# Editing a nanobody against the toxin RelE

The nanobody covers a strand near the start of RelE, a bacterial addiction module toxin, along with the adjoining loop and nearby helices. This surface mixes hydrophobic side chains, charged groups and exposed backbone.

Target sequence: MIDMDFKIVYYKDNSGELPVEEFLIRLRRTNNPLAGQAFKGIEKLRNRAYHREPLSKYLEPGLWELRIQAGNNILRVIYTFVKGQVIILLHVFAKKQQKTPVGELEIARKRLRELKEREKL

Starting nanobody: QVQLVESGGGLVQAGGSLRLSCAVSGRTIRNLNMGWFRQAPGKEREFVAGINGIDGSTYVADSAKGRFTISRDNAKNSVYLQMDSLKPEDTALYYCAAERAYGRDFGFLEGYMDYWGQGTQVTVSS

Modelled complex:
Amino acid sequence: MIDMDFKIVYYKDNSGELPVEEFLIRLRRTNNPLAGQAFKGIEKLRNRAYHREPLSKYLEPGLWELRIQAGNNILRVIYTFVKGQVIILLHVFAKKQQKTPVGELEIARKRLRELKEREKL
Amino acid sequence: QVQLVESGGGLVQAGGSLRLSCAVSGRTIRNLNMGWFRQAPGKEREFVAGINGIDGSTYVADSAKGRFTISRDNAKNSVYLQMDSLKPEDTALYYCAAERAYGRDFGFLEGYMDYWGQGTQVTVSS
């Protein structure tokens, strides 16, 4: 098994913006330890051994979740697999609030639908 | 204004070789992920090969592995596709495309490309 065989790509919307990357860049300035853990966790996704609990969790068809924690700060990164051993990071959000931001999952679903249409996946 | 201009296409017998070139003007190819896509008649455009703008690593689609090689020459601001052992199914319009590289992997996604060339025709006869 090849340890580092997945490629990591950020979701890019139809206007050319990269909201996950932008969030993480801003996070580096406002909460550097959490951003560091986020980048480290994202890098681990290159290795298929981490596509399971506890780092990753299956959510629903086409959507997976990466768990990032530093102290009391929790991030979730929703991602998808596409052909050619590519992972696309669809959405990132902070989980300081109550359990479910149902809107966060819907954002990831919308972005996945856009990608499937635009990239014919 | 950035322009990508492909050249080197043509008619070739099966088993033959061609070398495509993509000359870029308007900006340096340093820090651009660059690649080749192709569109055969009646088919959707598909990824063929790419080169990461930061570390120079290359990627080749399964249909072209072992036969096609991508390379670049920063001094000439150009990217090349060497195509060997050509088959009739390689017949297509070949496009050069590029996206900015921010240390990110090249995902081979058509909709991520910021710049496109006009295409050069490759026709492989039996």

All structures and effects on binding come from a model's predictions, not from measurements. Numbering runs sequentially along each chain and follows no antibody scheme. Edits are always to the binder, and each variant is compared with the reference, the best design so far.

## G111W

What happens when a CDR3 glycine becomes tryptophan?

Predicted binding is reduced. Gly111 makes a backbone hydrogen bond to the target's Glu119, whereas tryptophan lies against target Leu115, Arg118 and Glu119. The pose shifts and binder Leu109 leaves Glu119, suggesting that the bulk fits poorly.

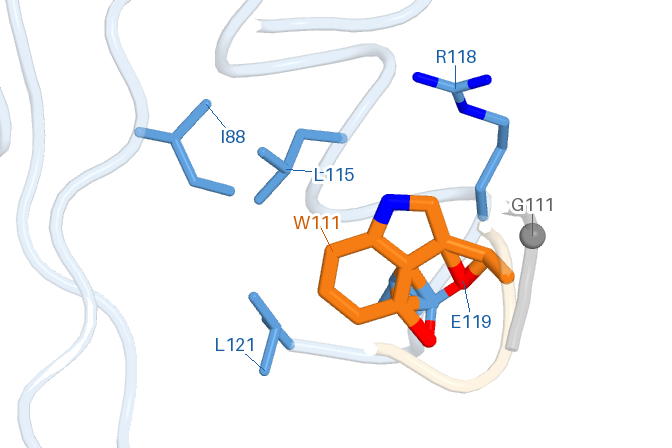
G111W, with the old side chain gray, the new one orange, and target residues including Leu115, Arg118 and Glu119 blue. Only one of the repeated predictions is pictured each time, with dashes for its possible hydrogen bonds; only those that persist from model to model count as bonds in the text.

## F106P/L109F

How do proline at 106 and phenylalanine at 109 fare in CDR3?

Predicted affinity rises, and this variant becomes the reference. Leu109 meets only the target's Glu119, while Phe109 also reaches its Ile88 and Leu121. Position 106 just grazes the target either way, and binder Phe108 loses contact with target Lys7. The ring's wider hydrophobic contact may explain the gain, though neither edit is tested alone.

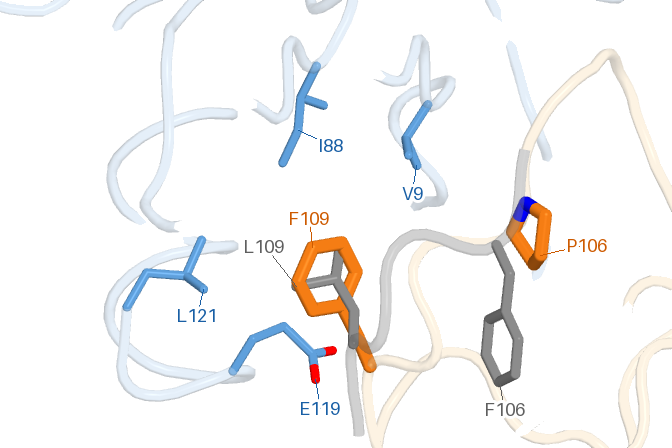
F106P/L109F with target Val9, Ile88, Glu119 and Leu121.

## Y102L/Y112T

What if two CDR3 tyrosines become leucine and threonine?

Predicted binding is greatly reduced, and the model cannot place the binder reliably. In the reference, Tyr102 rests on target Leu18. Tyr112 lies against target Val9 and Lys12 and hydrogen-bonds to the backbone of Tyr10 and Lys12, so it seems the costlier loss.

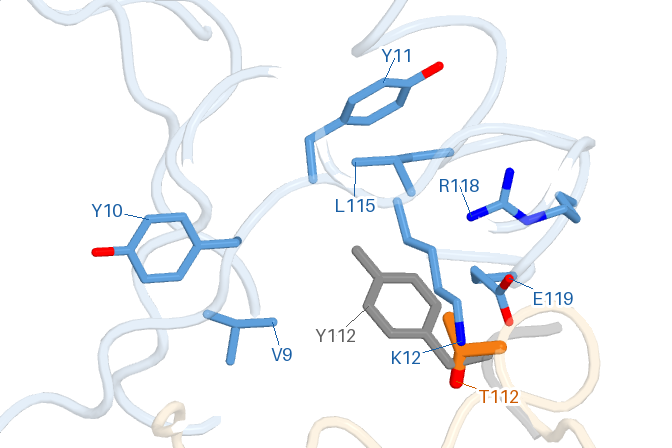
Y112T laid onto the earlier pose, near target Val9, Tyr10 and Lys12.

## G103S/P106A

Does serine at 103 with alanine at 106 make a difference?

Predicted binding is essentially unchanged, so the reference stays. Gly103 has no steady contact, whereas serine hydrogen-bonds to the backbone of target Ile8 and touches Tyr10. Ala106 remains peripheral, and binder Arg100 gains a salt bridge to target Glu21. The added contacts bring no clear benefit.

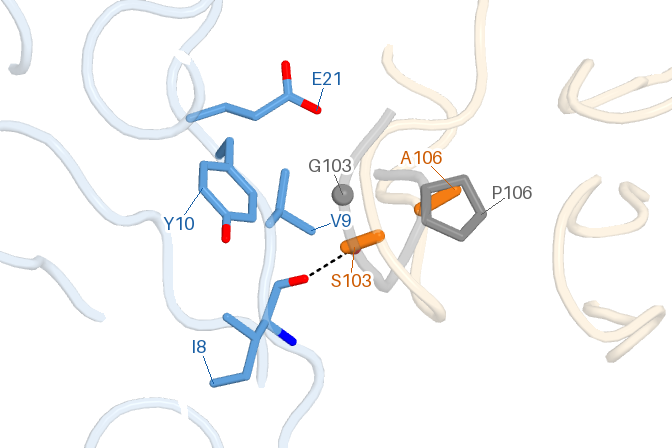
G103S/P106A with target Ile8, Val9, Tyr10 and Glu21.

## P106R/E110L

What comes of arginine at 106 and leucine at 110?

Predicted affinity falls sharply, with no dependable pose. Pro106 only brushes target Val9, and Glu110 bonds to target Glu119 through its backbone. Altered loop shape or charge could be responsible, but these contacts do not settle it.

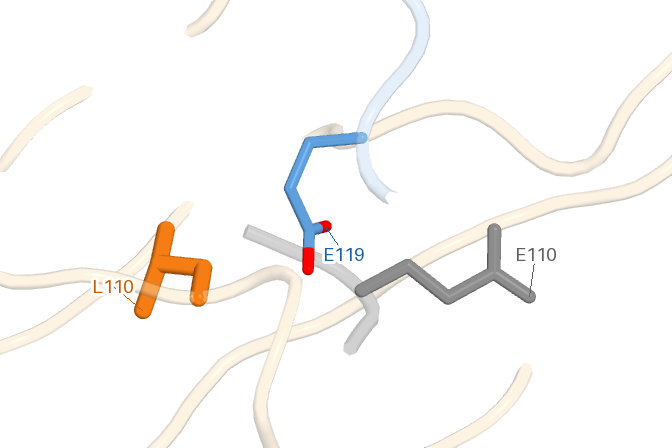
E110L laid onto the earlier pose, beside target Glu119.

## Y112S

How does serine alone do at 112?

By the model, this variant is far less likely to bind, and its placement is uncertain. Serine keeps a hydroxyl, but presumably lacks the surface to cover target Val9 and Lys12 and the reach to bond with the target's backbone.

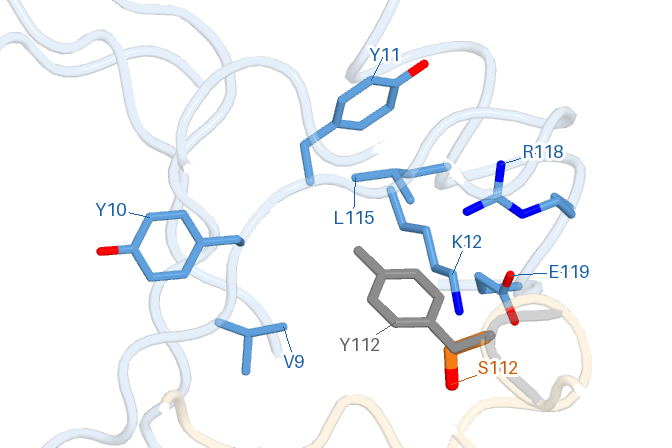
Y112S laid onto the earlier pose, near target Val9, Tyr10 and Lys12.

## Y102S

How does serine alone do at 102?

Predicted binding is greatly improved, and the edit joins the reference. Tyr102 leans on target Leu18, while serine sits against target Tyr10. Binder Arg104 now reaches the target's Ile8 and Ile42, despite nearing its positively charged Arg46. The smaller residue may let the loop settle more snugly.

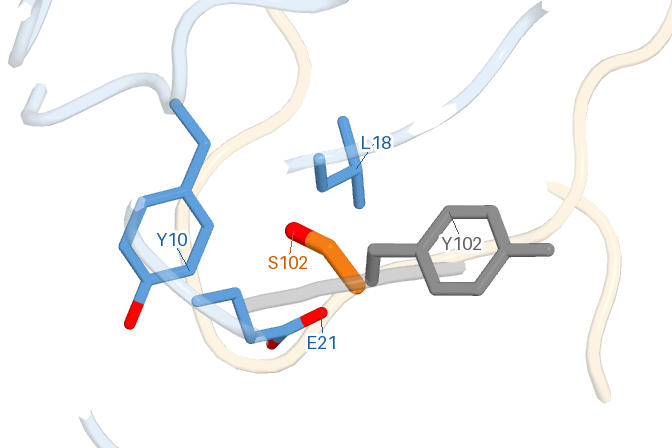
Y102S with target Tyr10, Leu18 and Glu21.

## N31S

What does changing a CDR1 asparagine to serine do?

Predicted affinity falls. Neither residue steadily touches the target, yet CDR3 rearranges: Ser102 leaves target Tyr10, Gly103 loses a backbone hydrogen bond to target Glu21, and Arg104 moves from target Ile8 to Leu18 and Glu21. The effect appears indirect.

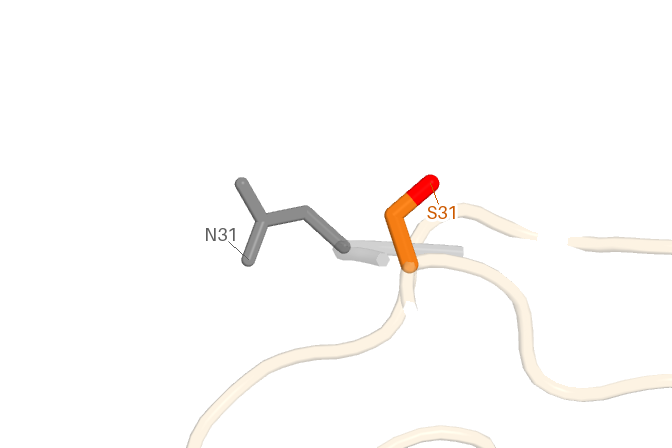
N31S, with no target residue close enough to draw.

## Y112N

What is the effect of asparagine at 112?

Predicted binding is much reduced, and no trustworthy pose emerges. Tyr112 now lies against target Tyr11, Lys12 and Leu115 while keeping its hydrogen bonds. A short amide can form such bonds, but probably cannot fill the ring's place.

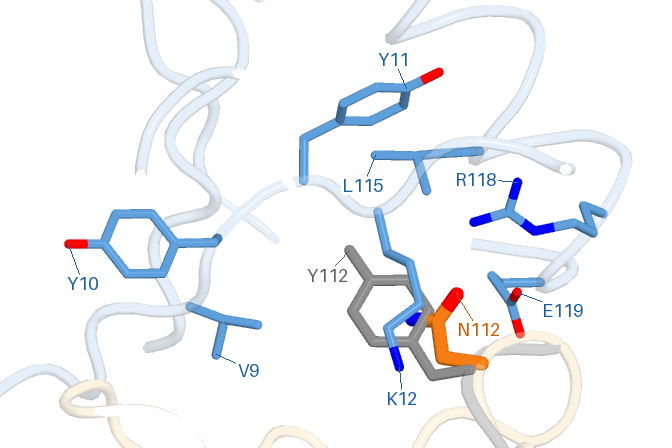
Y112N laid onto the earlier pose, near target Tyr11, Lys12 and Leu115.

## S102Y/R104F

What if tyrosine returns to 102 and phenylalanine enters at 104?

Predicted affinity falls steeply, leaving the pose unresolved. The edits replace Ser102, which touches target Tyr10, and Arg104, which covers target Ile8, Tyr10 and Ile42 and forms a salt bridge with Glu43. Undoing Y102S could account for the loss, so phenylalanine's own effect is unknown.

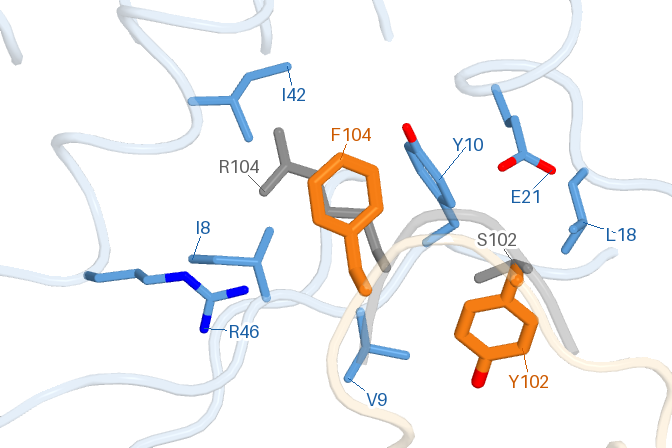
S102Y/R104F laid onto the earlier pose, near target Ile8, Tyr10 and Ile42.

## D105N/Y112W

How do two conservative edits, asparagine at 105 and tryptophan at 112, turn out?

The model finds binding far less likely and offers no firm placement. Asp105 forms a salt bridge with target Arg46, which neutral asparagine cannot. Tryptophan stays aromatic but is bulkier than Tyr112 and lacks its hydroxyl. Either edit could be responsible.

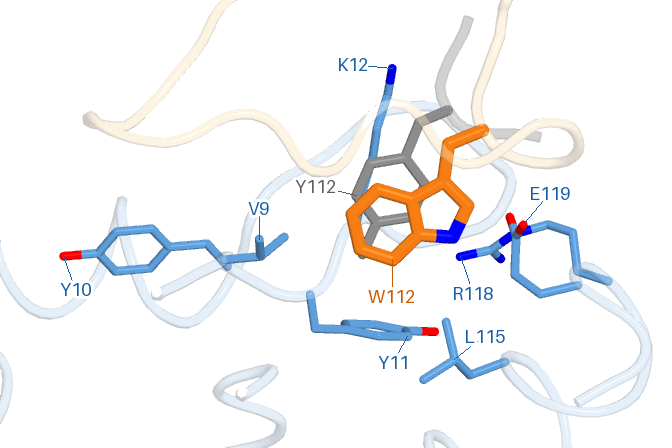
Y112W with target Val9, Tyr10, Lys12 and Leu115.

## F109Y/G111K

What follows from tyrosine at 109 and lysine at 111?

Predicted binding is severely reduced, without a reliable pose. Tyrosine adds a polar group where Phe109 meets the target's hydrophobic Ile88 and Leu121. Lysine adds bulk where the Gly111 backbone bonds to target Glu119. Both are plausible costs.

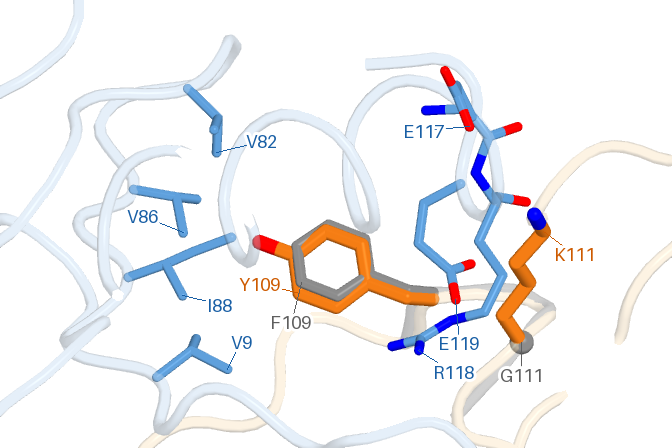
F109Y/G111K laid onto the earlier pose, near target Ile88, Arg118 and Glu119.

## D105F

How does phenylalanine compare with aspartate at 105?

Predicted affinity falls a long way, and the binder's position becomes uncertain. Asp105 nestles against target Lys7 and Ile8, hydrogen-bonds to the Ile8 backbone and pairs with Arg46. A nonpolar ring supplies neither charge nor side-chain hydrogen bonds, which likely explains the loss.

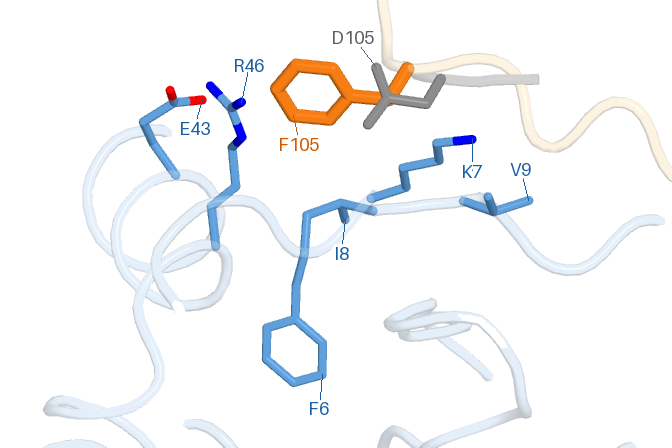
D105F with target Lys7, Ile8 and Arg46.

## P106G/F109L

What happens with glycine at 106 and leucine back at 109?

Predicted binding is strongly reduced. Leu109 keeps target Glu119 but misses Ile88 and Leu121, while position 106 stays marginal. Binder Glu99, Ser102 and Gly103 also lose their respective contacts with target Lys12, Tyr10 and Glu21. Less hydrophobic contact and a looser loop may both contribute.

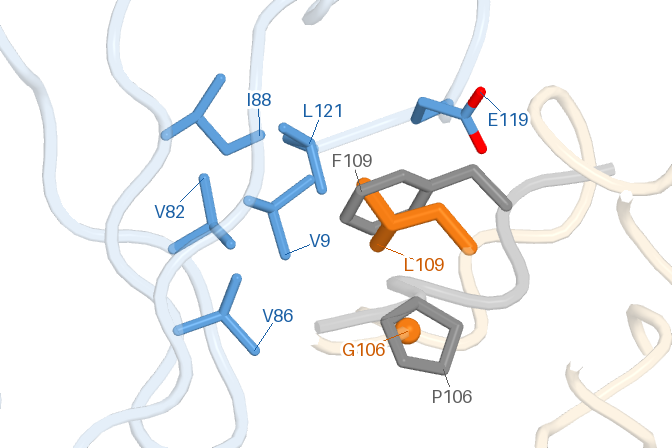
P106G/F109L with target Val9, Ile88, Glu119 and Leu121.

## G103V/G111R

What if two CDR3 glycines become valine and arginine?

Binding is much less likely by the model, which settles on no convincing pose. Gly103 and Gly111 bond through their backbones to target Glu21 and Glu119, respectively. Bulky side chains may obstruct these close approaches.

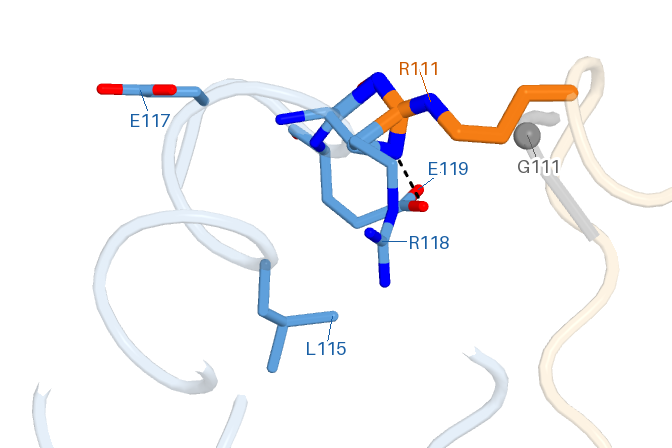
G111R with target Leu115, Arg118 and Glu119.

## I54N/R104L

How do asparagine at 54 in CDR2 and leucine at 104 fare?

Predicted binding is improved, and both edits are kept. Position 54 has no steady contact before or after. Leu104 still covers target Ile8, Tyr10 and Ile42, giving up the salt bridge to Glu43 but removing a positive charge near Arg46. That relief may explain the gain, though the edits are not separated.

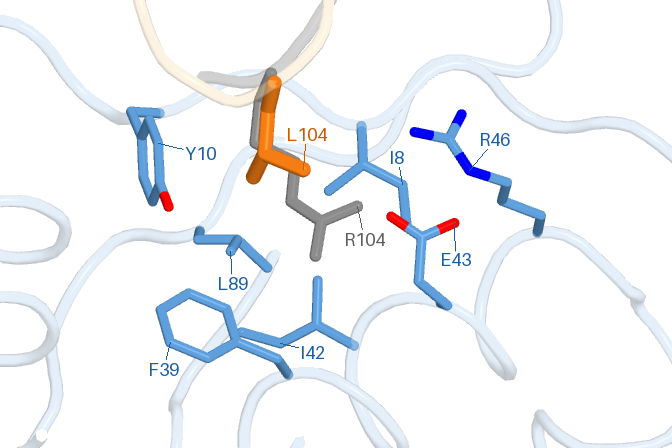
R104L with target Ile8, Tyr10, Ile42, Glu43 and Arg46.

## I54N/Y102S/R104L/F106P/L109F

The best design overall carries these five edits, and its predicted binding is greatly improved over the start.

Final nanobody: QVQLVESGGGLVQAGGSLRLSCAVSGRTIRNLNMGWFRQAPGKEREFVAGINGNDGSTYVADSAKGRFTISRDNAKNSVYLQMDSLKPEDTALYYCAAERASGLDPGFFEGYMDYWGQGTQVTVSS

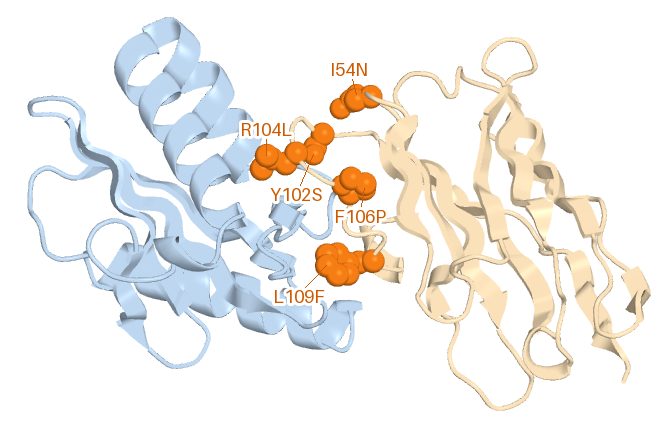
The final complex, with the target pale blue, the binder pale orange and side chains that differ from the start as orange spheres.

What does this target want from a binder?

The predictions favor an interface carried by CDR3. Single edits support Tyr112 for its ring and hydrogen bonds around target Tyr10 and Lys12, acidic Asp105 facing target Arg46, and small Ser102 against target Tyr10. Paired edits suggest Phe109 on target Ile88 and Leu121, an uncharged aliphatic Leu104 on target Ile8 and Ile42, and perhaps Pro106 to steady the loop.

They also favor glycine at 111, where the backbone meets target Glu119. They count against bulk at 102 or 111, short polar side chains at 112 and a hydrophobic ring at 105.